Student: The target is an archaeal PRC-barrel domain-containing protein, possibly just one domain of it, with this sequence: MASFSSEIIGRDVVDLEGAMFGVVTDLRLTPTTGVLTHVLVQHTPEIDPERLPWSTRNGIVEVPVSEVDRIANFVHLRR

The starting binder is a nanobody, with this sequence: QLQLQESGPGLVKPSETLSLTCTVSGGSVSDSDYRWGWIRQPPGKGLEWIGHIDHSGRTKYNPSLENRVTISVDTSKNQFSLKLSSVTAADTAVYYCARSLAYRKSFLNAAYRGQGTLVTVSS

Modelled complex:
Amino acid sequence: MASFSSEIIGRDVVDLEGAMFGVVTDLRLTPTTGVLTHVLVQHTPEIDPERLPWSTRNGIVEVPVSEVDRIANFVHLRR
Amino acid sequence: QLQLQESGPGLVKPSETLSLTCTVSGGSVSDSDYRWGWIRQPPGKGLEWIGHIDHSGRTKYNPSLENRVTISVDTSKNQFSLKLSSVTAADTAVYYCARSLAYRKSFLNAAYRGQGTLVTVSS
Repeated sequence: MASFSSEIIGRDVVDLEGAMFGVVTDLRLTPTTGVLTHVLVQHTPEIDPERLPWSTRNGIVEVPVSEVDRIANFVHLRR
Repeated sequence: QLQLQESGPGLVKPSETLSLTCTVSGGSVSDSDYRWGWIRQPPGKGLEWIGHIDHSGRTKYNPSLENRVTISVDTSKNQFSLKLSSVTAADTAVYYCARSLAYRKSFLNAAYRGQGTLVTVSS
């Protein structure tokens, strides 16, 4: 089933243990193909961006879609 | 599924060293996604972070305890340990071993904890 990006933007993101990670602020696609590559997440103050395996800029974490386990009431990370 | 089990003496004399071991099953102390550490709760008080160790052996300790604390890991036994030297009655607490995701700033808030073991410091 397909979903609109407006249904995902603003959704809470949780880690694999269910703890709050952040909120989805945007989605990144490859412009030539339209393929979703990253979910952009404003992380909570509890996250140390220097310890993440993903790029962070101005509190926005670029989470690769391969690191998303599932999207339900929350966006669930694989880690 | 992950299991953390504390073991060690429940009674320690003042000025001696408190020594505890955490045995990990259903996970690996070598997993780079996690830090492994110790938390305690003195009677009638809140939880206090003691320290943690990561997969590379790097430690971080609560500044209030750091001159008395050593945390180490034994990868061959899938265990990590706590040594707290020169104990006093103030060190009486329930001690928990715990695991937390490495990217969390606060070990205490995100930690998956073991059952806990009471250690009493008494003559």

Where do they meet?

Tutor: Mostly on the target's loops. The site includes the stretch from Asp15 to Phe21, another from Pro45 to Pro53, and Arg79, so it mixes acidic, basic and hydrophobic side chains. The nanobody approaches with CDR3 and CDR1. Numbering runs sequentially along each chain and follows no antibody scheme. All structures and outcomes here are computed predictions, untested by experiment.

Student: With the starting design as the baseline, what do L101N and S106K do together?

Tutor: The pair is predicted to be neutral, so the baseline stays. The binder's Leu101 rests against target Asp15, and Asn101 hydrogen-bonds to it instead. Binder Ser106 has a backbone hydrogen bond to target Glu46, whereas Lys106 finds no lasting partner. Binder Tyr103 also stops packing against target Arg79. The new bond may offset the losses, but the two mutations cannot be judged separately.

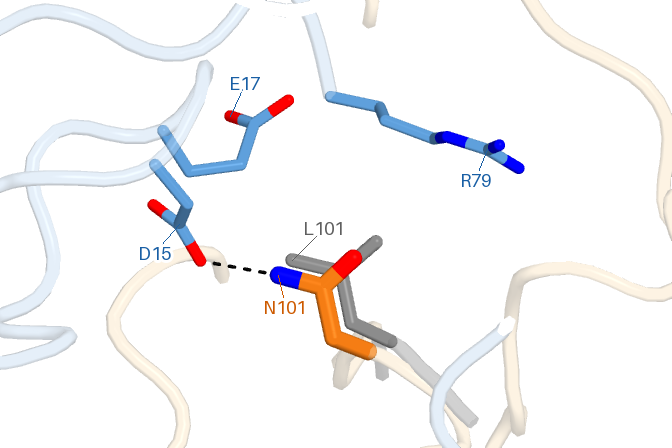
L101N is shown with the old side chain in gray, the new one in orange, and target Asp15, Glu17 and Arg79 in blue. Each close-up shows one of several predicted models, with close polar atoms joined by dashes; the description keeps to bonds found in a majority of the models.

Student: What about A111K, further along CDR3?

Tutor: Predicted affinity rises, and this mutant becomes the baseline. The binder's Ala111 makes no consistent contact, but the longer lysine lies against target Glu17. Binder Leu101 and Tyr112 now pack on that glutamate too. A positive side chain plausibly suits this acidic spot, although no salt bridge from the lysine appears.

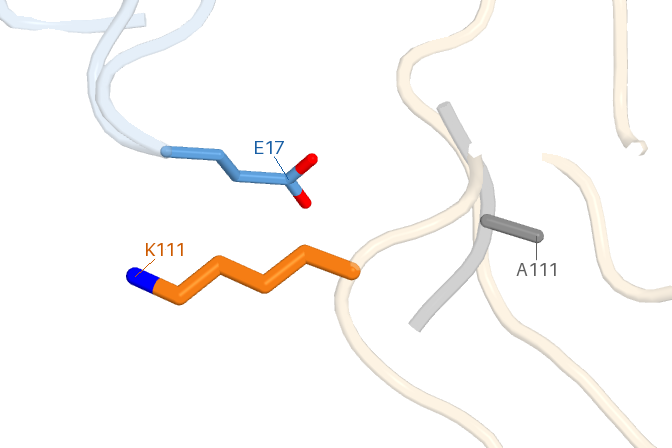
A111K is shown beside target Glu17, with the old binder laid onto the new pose.

Student: How does R104T fare?

Tutor: It ranks far lower and is dropped. In CDR3, Arg104 forms a salt bridge with target Asp15, hydrogen-bonds to the backbone of Ala19 and Met20, and leans on Ile47. With threonine, the model cannot place the binder reliably. Threonine is probably too short to span those partners, and it has no charge to offer.

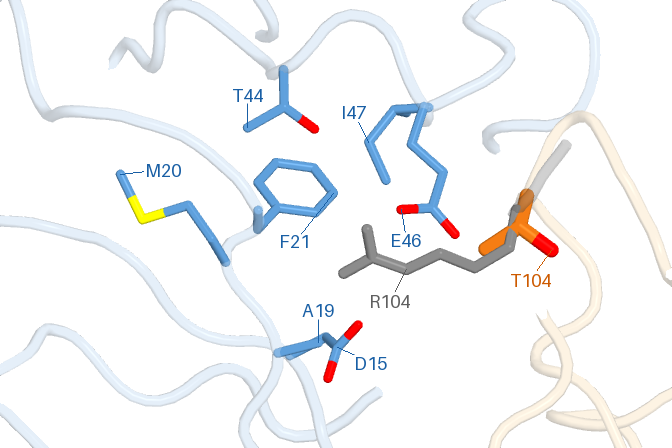
R104T is shown among target Asp15, Ala19, Met20 and Ile47.

Student: And R99Y combined with L101W?

Tutor: That is a large predicted loss, so neither is kept. In the baseline, binder Arg99 makes a salt bridge with target Glu17, while binder Leu101 sits against target Asp15 and Glu17. The mutant has no trustworthy pose from which to read contacts. Lost charge pairing, crowding by the aromatic rings, or both could be responsible.

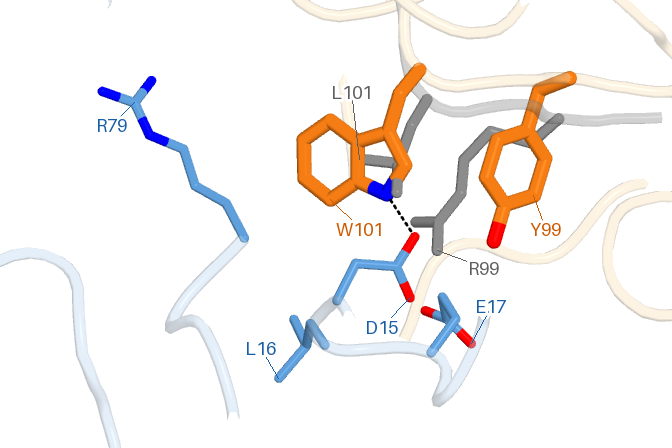
R99Y and L101W are shown with target Asp15, Leu16, Glu17 and Arg79.

Student: What happens with K105R?

Tutor: Predicted affinity is about level, and the baseline keeps its lysine. This CDR3 residue lies along target Glu46, Ile47 and Asp48, hydrogen-bonds to the backbone of Pro45, and pairs its own backbone with that of Glu46. Arginine preserves all this, adding a salt bridge to target Asp48 and a hydrogen bond to the Ile47 backbone. The extra contacts bring no evident advantage.

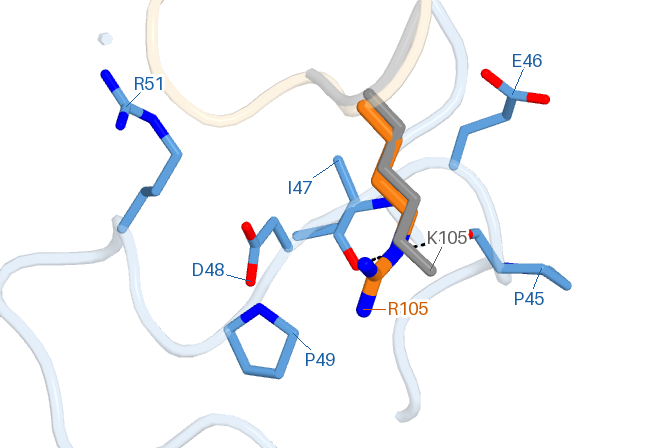
K105R is shown along the target stretch from Pro45 to Pro49.

Student: Over in CDR1, what does R35D do?

Tutor: It is predicted to be beneficial and joins A111K in the baseline. The binder's Arg35 sits close to target Arg51, putting positive charges side by side. Aspartate forms a salt bridge with that arginine, so the likely explanation is that a repulsion becomes an attraction.

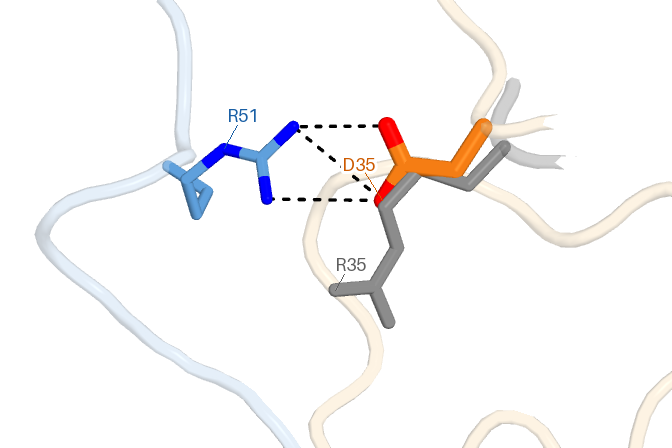
R35D is shown next to target Arg51.

Student: How does K105H compare with that baseline?

Tutor: By the model, it is much less likely to bind, and it is set aside. The binder's His105 still touches target Asp48, but loses the lysine's hydrogen bonds to Pro45 and Glu46 and its packing on Glu46 and Ile47. Elsewhere, binder Lys111 loses a hydrogen bond to the backbone of target Glu17, though binder Arg104 gains contact with target Ala19. A short, mostly uncharged ring seems unable to follow this loop as a long, flexible side chain does.

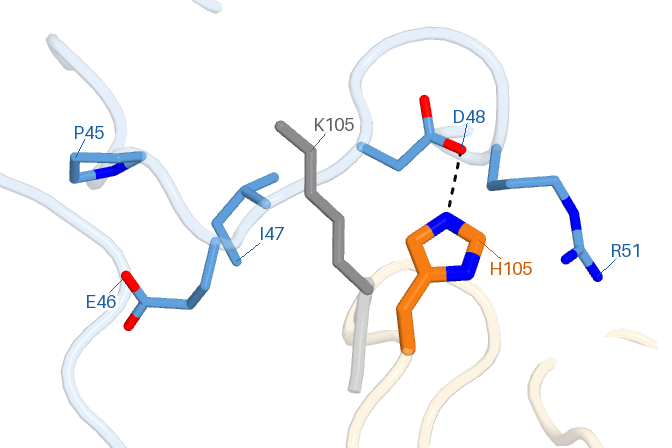
K105H is shown with target Pro45, Glu46, Ile47 and Asp48.

Student: What about Y103W together with K105R?

Tutor: This mutant ranks higher, and both mutations are carried forward. The binder's Tyr103 nestles among target Phe21, Ile47, Arg51, Leu52 and Arg79. Tryptophan trades the Phe21 contact for Pro53 and gives up a hydrogen bond to the Arg79 backbone, while keeping the main-chain bond with target Asp48. Binder Arg105 adds a hydrogen bond to the backbone of target Ile47. Since K105R alone is neutral on an earlier baseline, the broader ring may matter more, but this pair does not settle that.

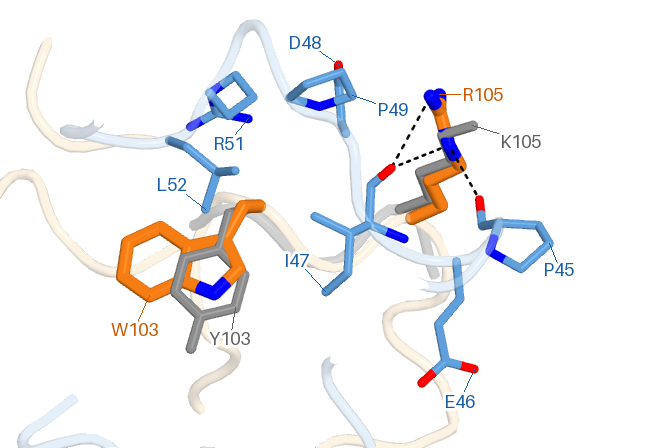
Y103W and K105R are shown with target Pro45 through Pro49, Arg51 and Leu52.

Student: What is the effect of K111T?

Tutor: Predicted affinity falls, so lysine stays. Here the binder's Lys111 packs against target Glu17 and hydrogen-bonds to its backbone. Threonine also touches and hydrogen-bonds to that glutamate, but the bond to its backbone goes, as does its contact with binder Leu101. Lysine's reach or charge may hold this patch together better.

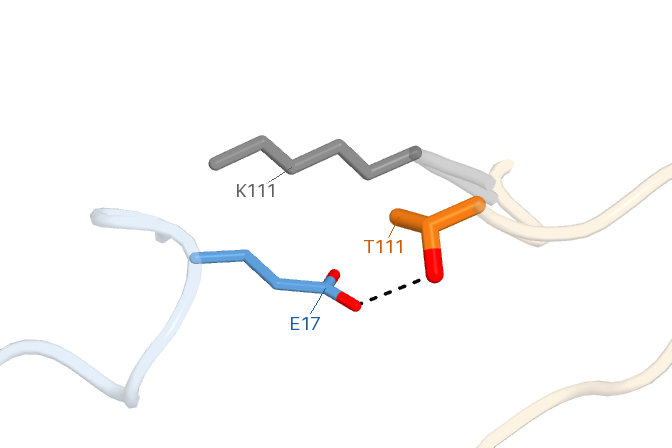
K111T is shown beside target Glu17.

Student: And D33Q, in CDR1?

Tutor: It is predicted to be deleterious and is not adopted. The binder's Asp33 both touches target Arg79 and forms a salt bridge with it, while glutamine keeps only the touch. Binder Arg104 also loses a salt bridge to target Glu46. Binder Trp103 gains packing on target Phe21 and Trp54, but that apparently cannot make up for the lost charge pairs.

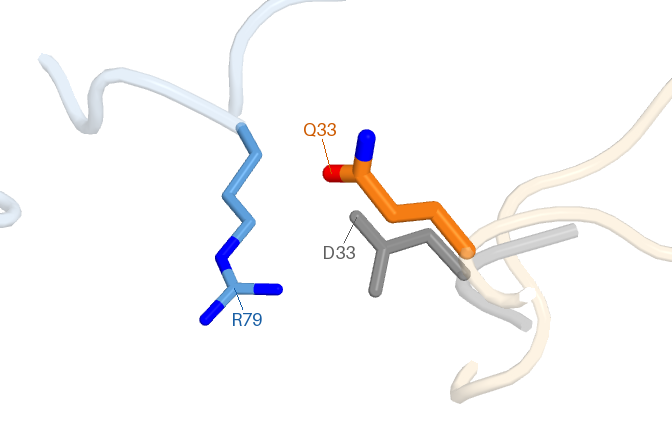
D33Q is shown next to target Arg79.

Student: Where does L101F rank?

Tutor: Higher, and it becomes the baseline. The binder's Phe101 keeps leucine's contacts with target Asp15 and Glu17 and also reaches Arg79. The larger, flat side chain probably covers this surface more fully, and aromatic rings often pack well against arginine.

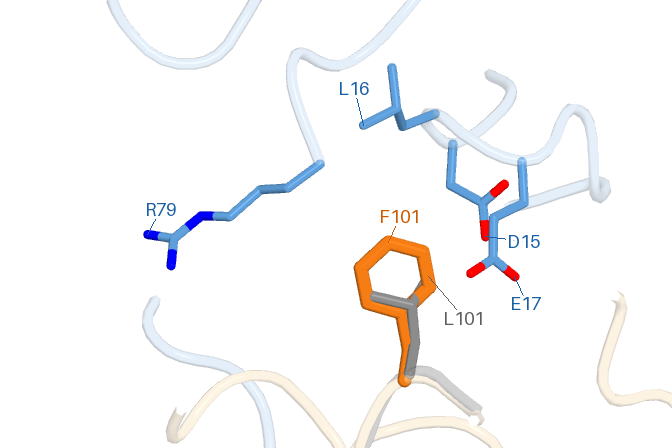
L101F is shown with target Asp15, Leu16, Glu17 and Arg79.

Student: What if W103Y puts the tyrosine back?

Tutor: Predicted affinity falls sharply, so tryptophan remains. The binder's Tyr103 hydrogen-bonds to target Asp15 and the Arg79 backbone and touches Phe21, but loses tryptophan's packing on Pro53 and Arg79. This mutant isolates position 103, supporting tryptophan as the useful part of the earlier pair. Broad packing seems to be worth more here than additional hydrogen bonds.

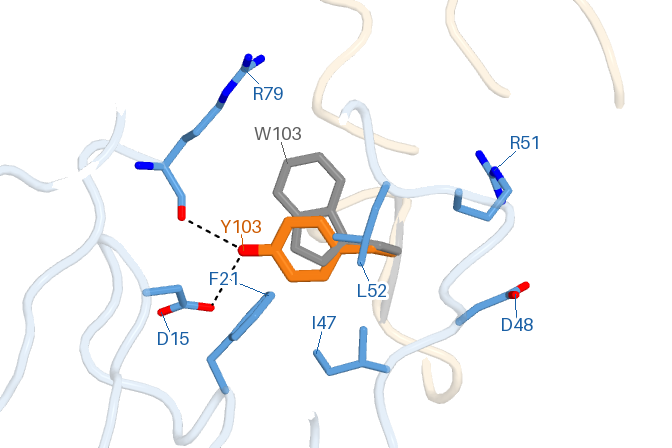
W103Y is shown among target Asp15, Phe21, Ile47, Arg51, Leu52 and Arg79.

Student: How about R104F?

Tutor: That is a predicted loss, and the baseline is unchanged. The binder's Arg104 now makes salt bridges with target Asp15 and Glu46, alongside its hydrogen bonds to the Ala19 and Met20 backbone. Phenylalanine retains only the packing on target Ile47, and neighbouring binder Arg105 loses a backbone hydrogen bond to target Glu46. Bulk alone appears to be a poor substitute for arginine's charged, hydrogen-bonding tip.

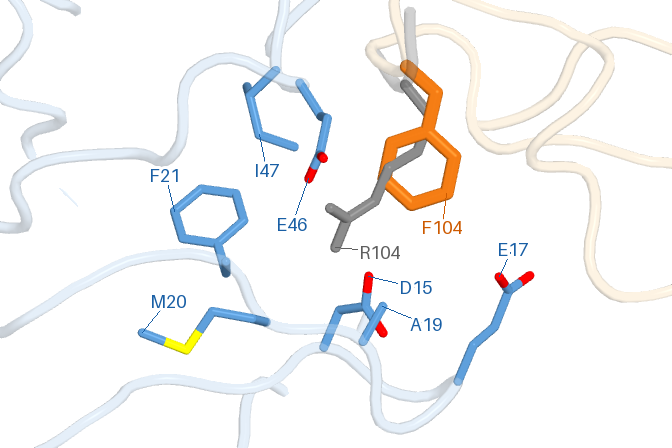
R104F is shown with target Asp15, Ala19, Met20, Glu46 and Ile47.

Student: What does A102E do?

Tutor: It is predicted to be strongly deleterious, so alanine stays. In CDR3, Ala102 hydrogen-bonds through its backbone to target Arg51. Glutamate keeps that bond and adds packing and a salt bridge with the same arginine, so the contacts do not explain the result. One possibility is that fitting a larger, charged group here costs more than the bridge returns.

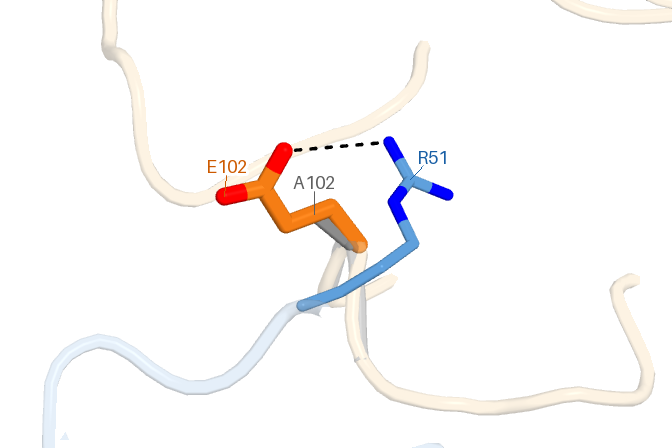
A102E is shown beside target Arg51.

Student: And K111H?

Tutor: It ranks about the same, and lysine is retained. Either side chain at binder position 111 rests against target Glu17. Because histidine is mostly uncharged, a full positive charge looks unnecessary. Having enough size to cover the glutamate would better explain why alanine and threonine both rank below lysine.

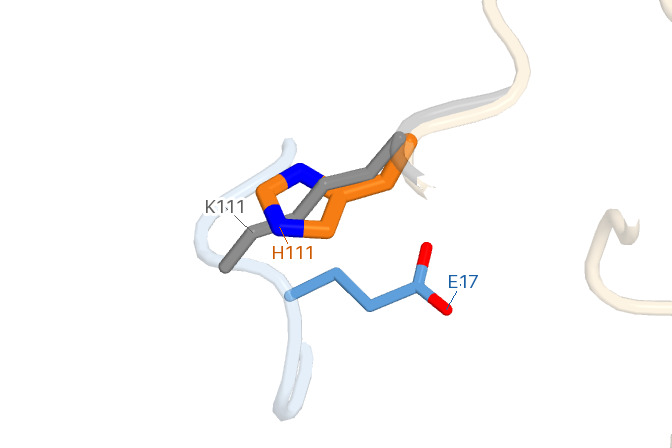
K111H is shown with target Glu17.

Student: What comes of D35Y with W103R?

Tutor: The model makes this mutant far less likely to bind, and neither mutation is kept. Binder Tyr35 only grazes target Arg51, where Asp35 has a salt bridge. Binder Arg103 forms a salt bridge with target Asp15 and keeps some of tryptophan's packing, but not that on Pro53 and Arg79. Binder Arg104 gains a bridge to target Glu17 while letting go of the Ala19 and Met20 backbone, and binder Asp33 stops packing on target Arg79. Either mutation could account for the drop.

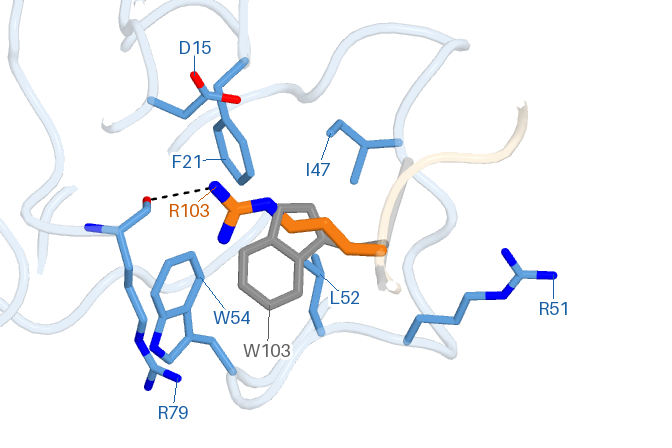
W103R is shown among target Asp15, Phe21, Ile47, Arg51, Leu52 and Arg79.

Student: How does Y34N, in CDR1, turn out?

Tutor: It brings a large predicted loss, so tyrosine stays. The binder's Tyr34 only brushes target Glu17, and asparagine makes no persistent contact. So small a change at the interface does not explain the outcome. The ring might instead support the shape of the binder's own loops.

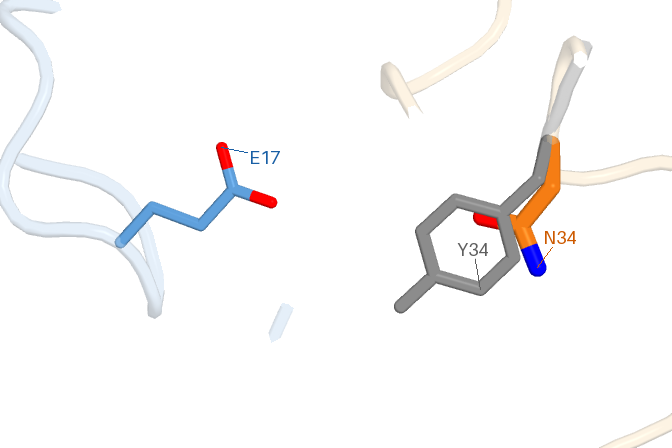
Y34N is shown with target Glu17.

Student: What does R104T do on the present baseline?

Tutor: It ranks lower, and arginine is kept. The binder's Thr104 scarcely reaches target Glu46, and arginine's salt bridges and bonds to the target backbone are gone. Binder Arg105 loses a backbone hydrogen bond to target Glu46, and binder Asp33 loses its packing on target Arg79. The penalty is milder than on the earlier baseline, perhaps because the rest of the interface now holds the pose better.

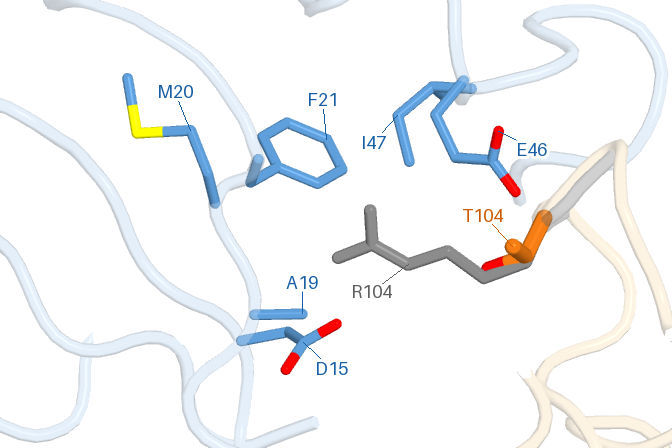
R104T is shown with target Asp15, Ala19, Met20, Glu46 and Ile47.

Student: Which design is best overall?

Tutor: The one carrying R35D, L101F, Y103W, K105R and A111K. It ranks far higher than the start, and its interface is predicted with confidence. Its sequence is: QLQLQESGPGLVKPSETLSLTCTVSGGSVSDSDYDWGWIRQPPGKGLEWIGHIDHSGRTKYNPSLENRVTISVDTSKNQFSLKLSSVTAADTAVYYCARSFAWRRSFLNAKYRGQGTLVTVSS

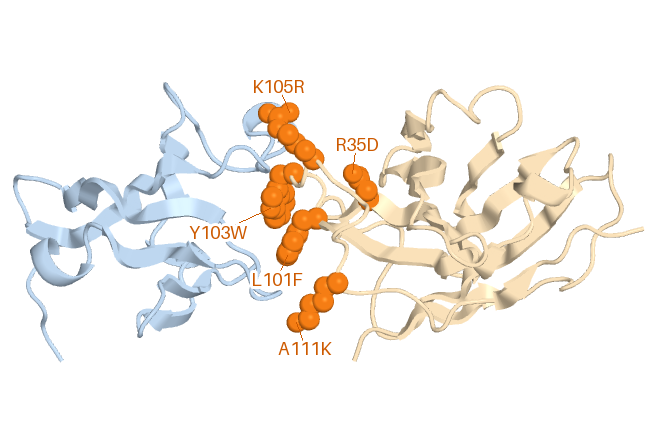
The whole final complex is shown with the target in pale blue, the binder in pale orange, and the side chains that differ from the start as orange spheres.

Student: So what does this target want from a binder?

Tutor: The predictions favor an interface carried by binder positions 103 to 105. They prefer tryptophan at 103, packed among target Ile47, Arg51, Leu52, Pro53 and Arg79. At 104 they prefer arginine, linking target Asp15 and Glu46 with the backbone of Ala19 and Met20. At 105, either lysine or arginine can lie along the target loop from Pro45 to Asp48.

Around that core, they favor acidic residues at binder positions 33 and 35, facing target Arg79 and Arg51 respectively, and phenylalanine at binder position 101. Lysine or histidine suits binder position 111 beside target Glu17. Binder Arg99 pairs with that same glutamate, though its contribution is never isolated.

They disfavor a positive charge at binder position 35, threonine or phenylalanine at 104, histidine at 105, glutamate in place of the small Ala102, and asparagine in place of Tyr34. They also caution against choosing a side chain just for an extra hydrogen bond or salt bridge, since on this target those seem to help only when the residue also fits its surroundings.